Interviewer: How can a small protein grip a surface where greasy side chains lie among arginines, covering the former without stranding the charges away from water? That is the problem posed by this target, an anti-sigma factor antagonist from Nocardiopsis.

The target sequence, possibly a single domain, is: MNHQFGHRGNAKNAPVRTRAWSAVRPASPTPRARPDYAGVAMPDLTILSTLHDTGRVLALNGEIDMATEQRFQEAVTEALTTQPHGRVVLDCADLRFIDSSGLRVLIRAHKTAREQQAVLAIAAPVHRILQTLRVTSLDTRIPVFTTVAEALSAPQMR

The starting minibinder is: EEEESEEEREERKRREIEFFEYLIMVLVRFLEYLIETGGDDELIEQLRKFLEYLRVKLEEAKSQ

Co-folded model of the target and the binder:
């Protein structure tokens, strides 16, 4: 329950890239696990959409890559379409992997959200996901929060 | 108290190499996408610099 991080949730934590690159390091990498048998490629991405008073949360479980990109794109597009001027939060707590296929969906979704005056936010990325967002600078375009609750309640920052 | 053993240090270094290789792969594919779709030139230039940084870090890790 305690993330040792809630320690500075205010004024000085502007979403700037002030973190040193020396903090970028692997966490505990279980390889992408599924040495899939039989080629029944278990689509290793499950998305649960939940409507909250302050926005819609897409809980992402699994991996986003070329095999699951379309499912991710369809879910994000639908969420943005049903939340004009609203807030869509990508809950990444159980997202274990994202590659360039997923990143292009994110940048397109960001552009769509801006066009609709909506907010797209990312919550609870694990270390690998957070570092991927940082390396690709998507964390400077899409706000990233430690928890879903923070992402749902953040002031609109345009 | 006791720092990590030499075996633990070597394992951490291997994971570090794998992590940088992963990030480089993701970044290269993302750059290809942005260039192909006429993406933001400022972002493309920034990512090229990140890619160079990662390549240097990878070489440093391999040279140890």
């Amino acid at each position: 329950m305690n993330h040792q991080f809630g320690h500075r949730g205010n004024a000085k934590n502007a979403p700037v890239r002030t973190r040193a690159w020396s903090a970028v390091r692997p966490a505990s990498p279980t390889p992408r696990a599924r040495p899939d048998y039989a080629g029944v490629a278990m689509p290793d991405l499950t998305i649960l959409s939940t409507l909250h008073d302050t926005g819609r949360v897409l809980a992402l479980n699994g991996e986003i890559d070329m095999a699951t990109e379309q499912r991710f794109q369809e879910a994000v597009t639908e969420a943005l379409t049903t939340q004009p001027h609203g807030r869509v939060v990508l809950d990444c707590a159980d997202l274990r992997f994202i590659d360039s296929s997923g990143l292009r969906v994110l940048i397109r979704a960001h552009k769509t959200a801006r066009e609709q005056q909506a907010v797209l936010a990312i919550a609870a990325p694990v270390h690998r996901i957070l570092q991927t967002l940082r390396v690709t600078s998507l964390d400077t375009r899409i706000p990233v929060f430690t928890t879903v609750a923070e992402a749902l309640s953040a002031p609109q920052m345009r | 108290e006791e720092e990590e053993s030499e075996e633990e240090r070597e394992e951490r270094k291997r994971r570090e190499i794998e992590f940088f290789e992963y990030l480089i792969m993701v970044l290269v594919r993302f750059l290809e996408y942005l260039i192909e779709t006429g993406g933001d030139d400022e972002l493309i230039e920034q990512l090229r610099k990140f890619l160079e940084y990662l390549r240097v870090k990878l070489e440093e890790a391999k040279s140890q």

Designer: Every structure and binding outcome here is computed, and nothing is measured. Each mutant is compared with the baseline, the best design so far.

Interviewer: The starting design has no reliable placement on the target, so its contacts are unknown. Would it bind better or worse after changing Phe30 to Leu in its first helix?

Designer: Better, by prediction, and this mutant becomes the baseline. Leu30 settles against the target's Leu103, Ile107 and Thr136. A smaller, branched hydrocarbon probably fits this patch more easily than a rigid ring.

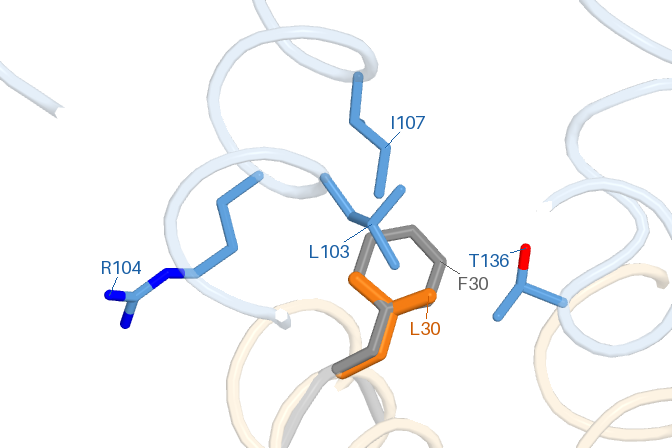
Phe30 to Leu, with the old side chain in gray overlaid on the new pose, the new one in orange, and target Leu103, Arg104, Ile107 and Thr136 in blue. Here and below, any dashes link polar atoms that lie close in one sampled model; the discussion ignores those that don't recur across predictions.

Interviewer: Arg48, in the binder's second helix, has no lasting target contact. Should Arg48 to Gln be considered a downgrade?

Designer: No, it is predicted to be essentially a lateral move, so the baseline stays. The binder shifts, but glutamine finds no steady partner either, suggesting this charge is dispensable.

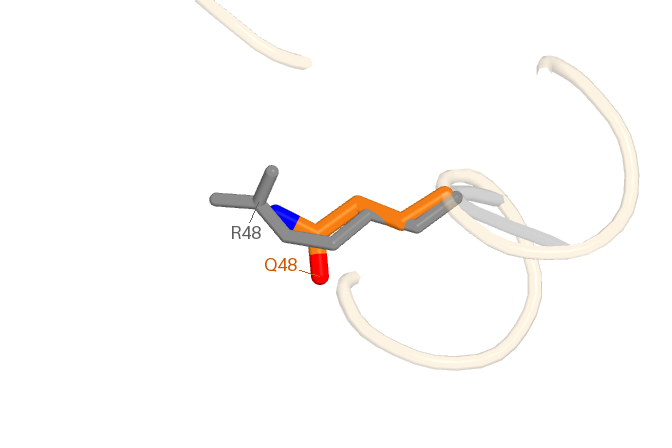
Arg48 to Gln, overlaid on the new pose, with no target residue near enough to draw.

Interviewer: Glu32, in the first helix, also lacks a steady target partner. Is Glu32 to Asp enhancing, neutral or detrimental?

Designer: Neutral for computed affinity, and it is not kept. The shorter acid remains unengaged, and the binder's Leu30 loses touch with target Leu103 at no evident cost.

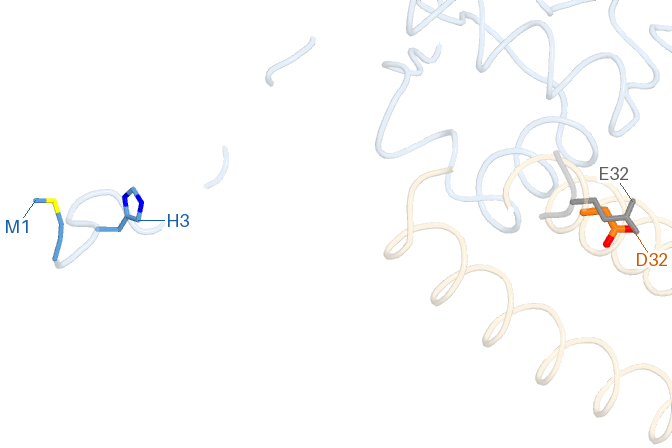
Glu32 to Asp, with target Met1 and His3.

Interviewer: The binder's Tyr33, in the first helix, lies against target Arg104 and Arg108 and hydrogen-bonds to the latter. Should Tyr33 to Glu go into affinity maturation?

Designer: No; it seems to undermine predicted binding severely, leaving no dependable pose. An acid beside arginines looks attractive, but tyrosine probably supplies something glutamate cannot: a broad ring for them to rest against, tipped by a hydroxyl.

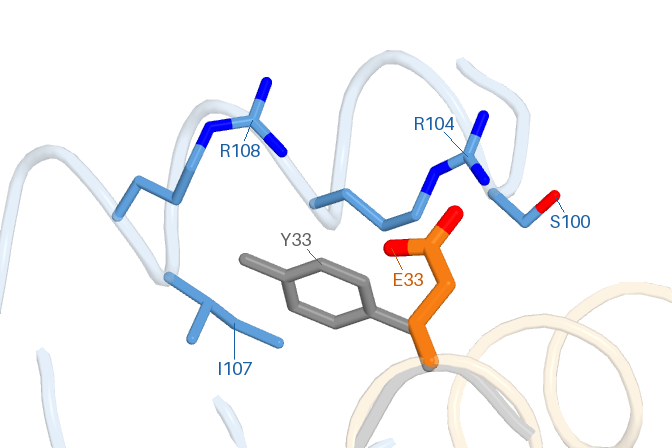
Tyr33 to Glu, overlaid on the earlier pose, with target Arg104, Ile107 and Arg108.

Interviewer: Leu43, in the binder's second helix, rests against target Arg141. Does the Leu43 to Ala mutant hold on as well as before?

Designer: No, it is expected to hold on far less well, and its placement becomes uncertain. Alanine is probably too short to reach the arginine's hydrocarbon stem.

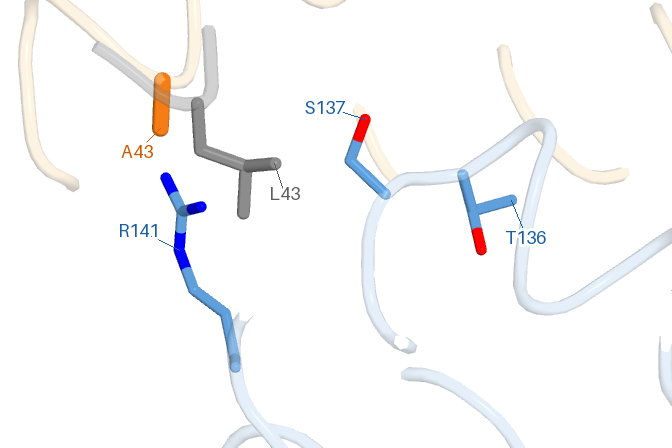
Leu43 to Ala, overlaid on the earlier pose, with target Thr136, Ser137 and Arg141.

Interviewer: Tyr22, in the binder's first helix, touches target Phe97 and Arg128, and hydrogen-bonds to Thr132 and the backbone of Ile98. Would binding be better or worse after Tyr22 to Phe?

Designer: Far better, the prediction says, so Phe22 joins Leu30 in the baseline. The hydrogen bonds vanish, but the ring keeps target Phe97 and Arg128 and adds Asp99. Burying a hydroxyl means stripping away its water, and those bonds may not repay that cost.

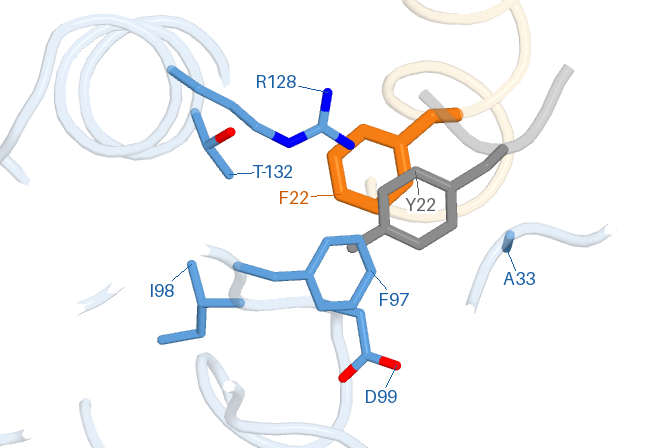
Tyr22 to Phe, with target Phe97, Ile98, Asp99, Arg128 and Thr132.

Interviewer: The binder's Arg15, earlier in that helix, makes no consistent target contact. Is Arg15 to Asp a downgrade?

Designer: Yes, a large predicted downgrade, with no trustworthy pose. The contacts do not explain it, though the reversed charge or aspartate's poor fit in helices might.

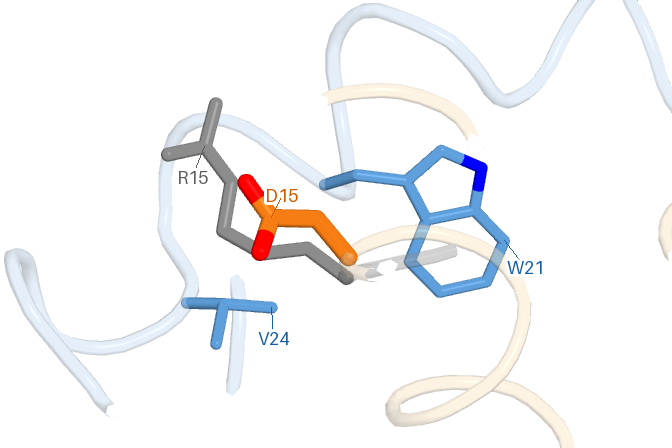
Arg15 to Asp, overlaid on the earlier pose, with target Trp21 and Val24.

Interviewer: Arg29, in the same binder helix, only grazes target Ser100. How would you classify Arg29 to Ala?

Designer: Strongly detrimental to modelled affinity, and the binder has no clear placement. So faint a contact hardly accounts for that; the arginine's length or charge may matter indirectly.

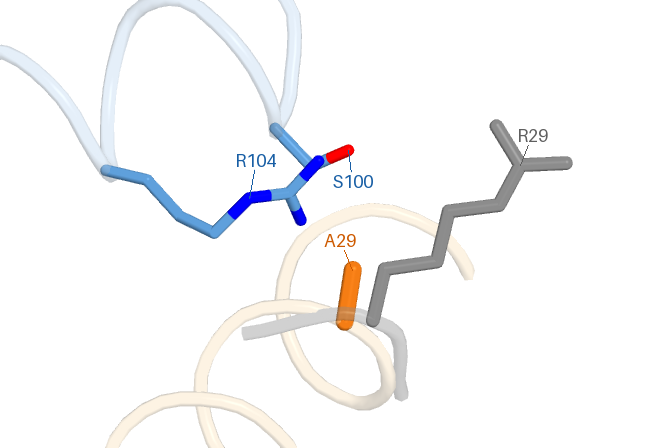
Arg29 to Ala, with target Ser100 and Arg104.

Interviewer: Phe19, in the binder's first helix, leans on target Arg128 and Gln131. Does Phe19 to Glu belong in a maturation round?

Designer: No; it appears to weaken computed binding greatly. Glutamate makes no lasting contact, despite the nearby arginine, and the binder's Phe22 loses target Arg128. The acid may prefer water to this surface.

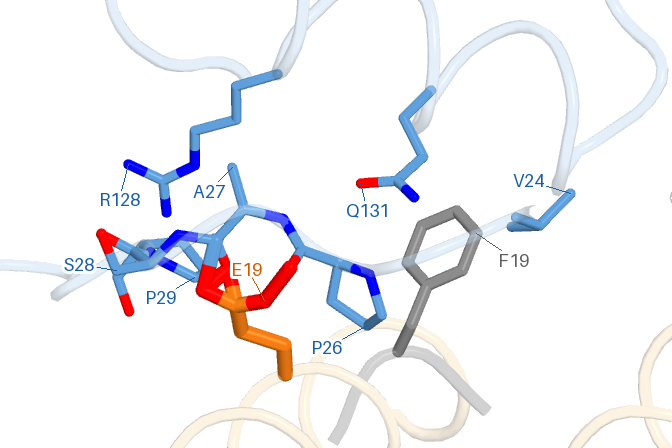
Phe19 to Glu, with target Pro26, Arg128 and Gln131.

Interviewer: Back to the binder's Leu43, against target Arg141. Is the grip as good after Leu43 to Lys?

Designer: No, the predicted grip is much weaker, with no settled pose. Lysine has length but brings a positive charge toward another. Taken with alanine, this suggests a need for uncharged bulk.

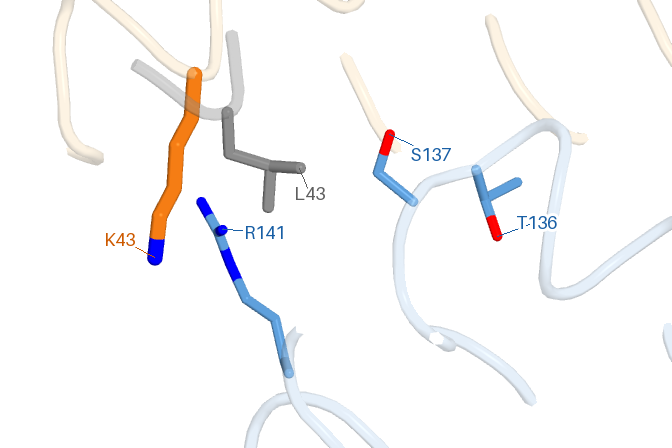
Leu43 to Lys, overlaid on the earlier pose, with target Thr136, Ser137 and Arg141.

Interviewer: The baseline still has Phe19 against target Arg128 and Gln131. Would it bind better or worse after Phe19 to Arg?

Designer: Neither; predicted binding is similar, and phenylalanine stays. Arginine just brushes those partners, while the binder's Phe22 and Leu23 lose target Arg128 and Thr132, respectively. A ring thus seems optional. Arginine's longer stem may substitute where glutamate's cannot, though the contacts do not fully explain the difference.

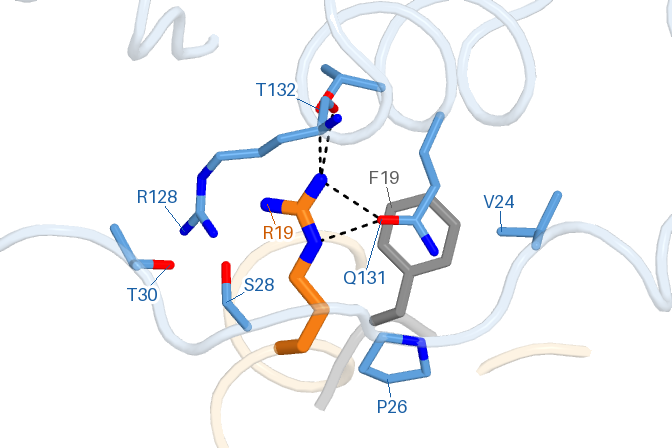
Phe19 to Arg, with target Pro26, Arg128, Gln131 and Thr132.

Interviewer: Tyr53, in the binder's second helix, has no stable target contact in this baseline. Should Tyr53 to Trp count as a step down?

Designer: Yes, a steep one in the predictions, which no longer place the binder reliably. No lost contact at this position explains it; the larger ring may simply be hard to accommodate.

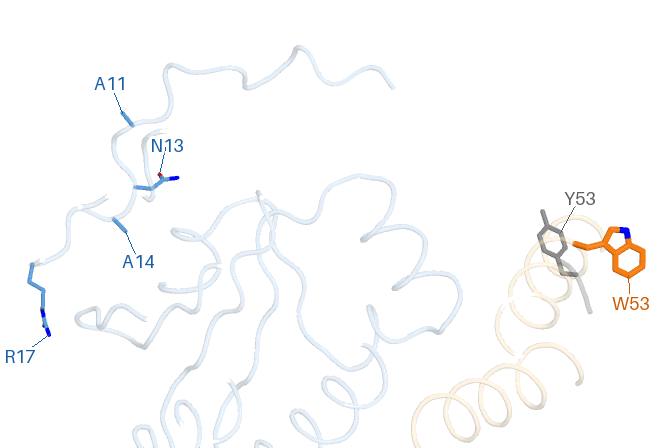
Tyr53 to Trp, with target Ala11, Asn13, Ala14 and Arg17.

Interviewer: Consider again the binder's Arg29, which skims target Ser100. Is Arg29 to Gly enhancing, neutral or detrimental?

Designer: Detrimental, by a wide computed margin. The binder moves, glycine lightly touches target Ser100 and Arg104, and the binder's Phe22 loses target Asp99. Glycine can loosen helices, but helix-friendly alanine also fares badly, so losing the long, charged side chain is the likelier shared cause.

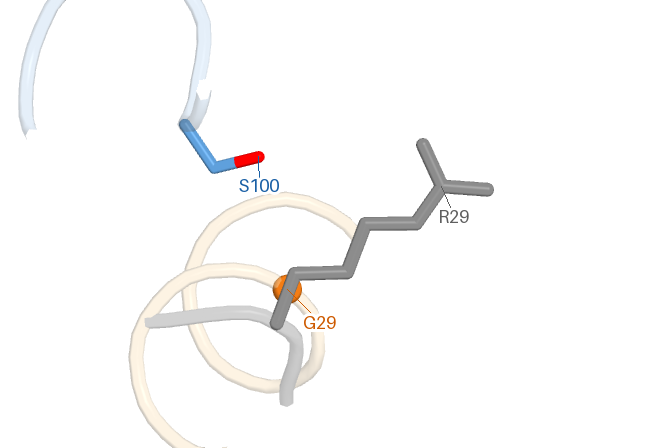
Arg29 to Gly, with target Ser100.

Interviewer: Lys57, in the binder's second helix, has no regular partner on the target. Should Lys57 to Ile go forward into maturation?

Designer: No; it is predicted to damage binding badly, leaving the pose unresolved. The contacts offer no reason, although isoleucine removes a charge and branches close to the backbone, which can be awkward in helices.

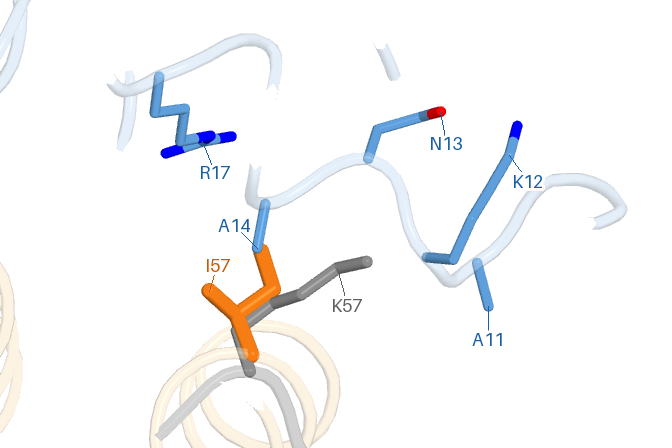
Lys57 to Ile, overlaid on the earlier pose, with target Lys12, Asn13 and Arg17.

Interviewer: Arg12, in the binder's first helix, likewise makes no persistent contact. Does the Arg12 to Asn mutant hold on as well?

Designer: Yes, about as well in the model, and the baseline is unchanged. Asparagine also stays unengaged, consistent with a position outside the interface.

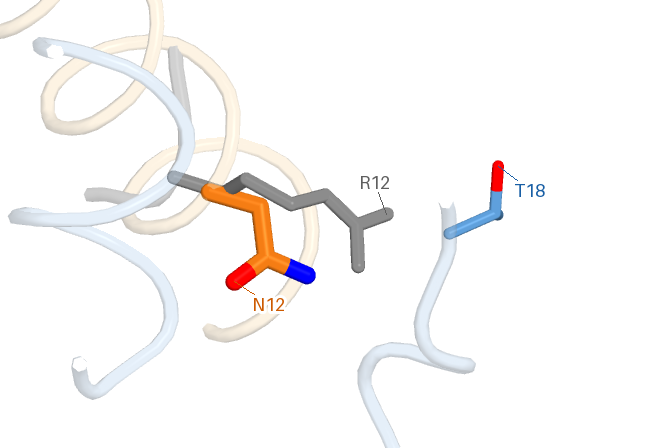
Arg12 to Asn, with target Thr18.

Interviewer: Leu47, in the binder's second helix, sits against target Thr136. Is binding better or worse after Leu47 to Asn?

Designer: Better, as modelled, and the substitution enters the baseline. Asparagine keeps that contact while the pose shifts. The binder's Tyr33 gains target Ile107, and its Leu43 and Gln46 both reach target Ser137. The benefit may come from this reseating, with a polar amide comfortable beside threonine.

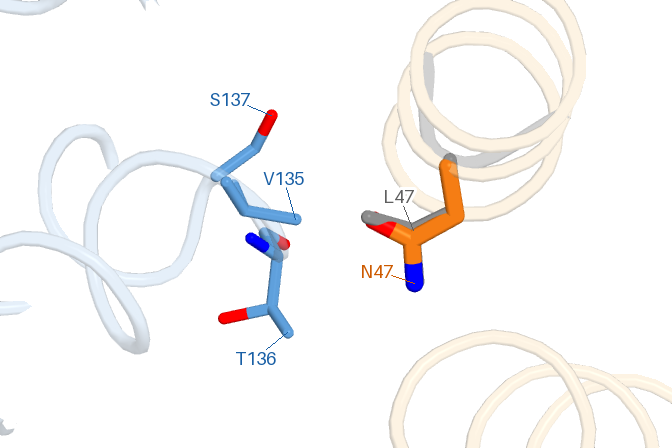
Leu47 to Asn, overlaid on the new pose, with target Val135, Thr136 and Ser137.

Interviewer: Leu27, in the binder's first helix, nestles against target Val135 and Thr136. Would Leu27 to Tyr be a downgrade?

Designer: Yes, a major predicted downgrade, without a credible pose, so leucine stays. The long, polar-tipped ring probably crowds a space suited to a compact hydrocarbon.

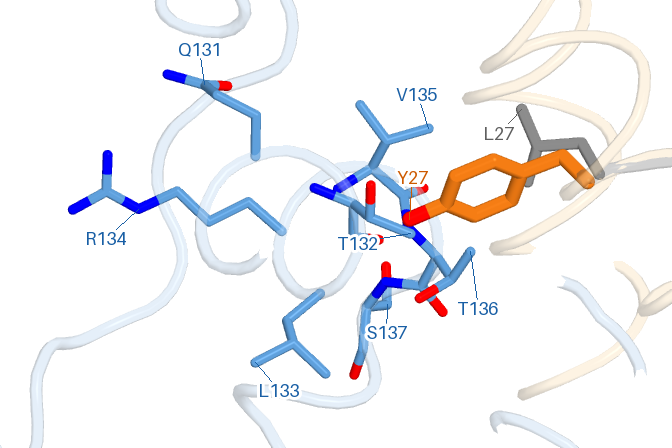
Leu27 to Tyr, overlaid on the earlier pose, with target Thr132, Val135 and Thr136.

Interviewer: Which design comes out best overall?

Designer: The one combining Phe30 to Leu, Tyr22 to Phe and Leu47 to Asn. It is predicted to bind far better than the start, with a confidently modelled interface.

Its sequence is: EEEESEEEREERKRREIEFFEFLIMVLVRLLEYLIETGGDDELIEQNRKFLEYLRVKLEEAKSQ

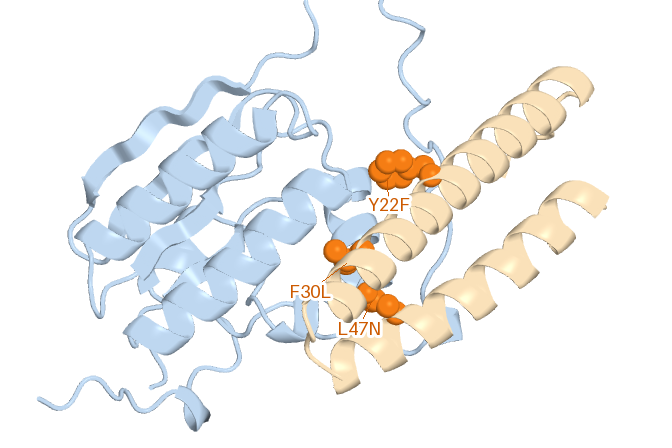
The final complex, with the target pale blue, the binder pale orange, and the substituted Phe22, Leu30 and Asn47 as orange spheres.

Interviewer: What does this target want from a binder?

Designer: The predictions favor a closely fitted, nonpolar face on the first helix. That means a ring without a hydroxyl at position 22 against target Phe97, and leucines at 23, 27, 30 and 34 along the target's Thr132, Val135, Thr136, Leu103 and Ile107. The binder's Tyr33 offers a ring and a hydrogen bond to target Arg104 and Arg108, while its Glu16 and Phe20 cover target Pro26. Position 19 accepts phenylalanine or arginine.

On the second helix, they favor leucine at 43 against target Arg141, which also forms a salt bridge with Asp40 in the binder's loop, and asparagine at 47 beside target Thr136. In the final model, the binder's Phe50 and Tyr53 both meet target Trp21.

They disfavor glutamate at binder positions 19 and 33 despite the nearby arginines, bulky rings at 27 and 30, alanine or lysine at 43, and tryptophan at 53. They also favor keeping the binder's Arg15, Arg29 and Lys57, where the substitutions tried cost far more than the sparse contacts would suggest.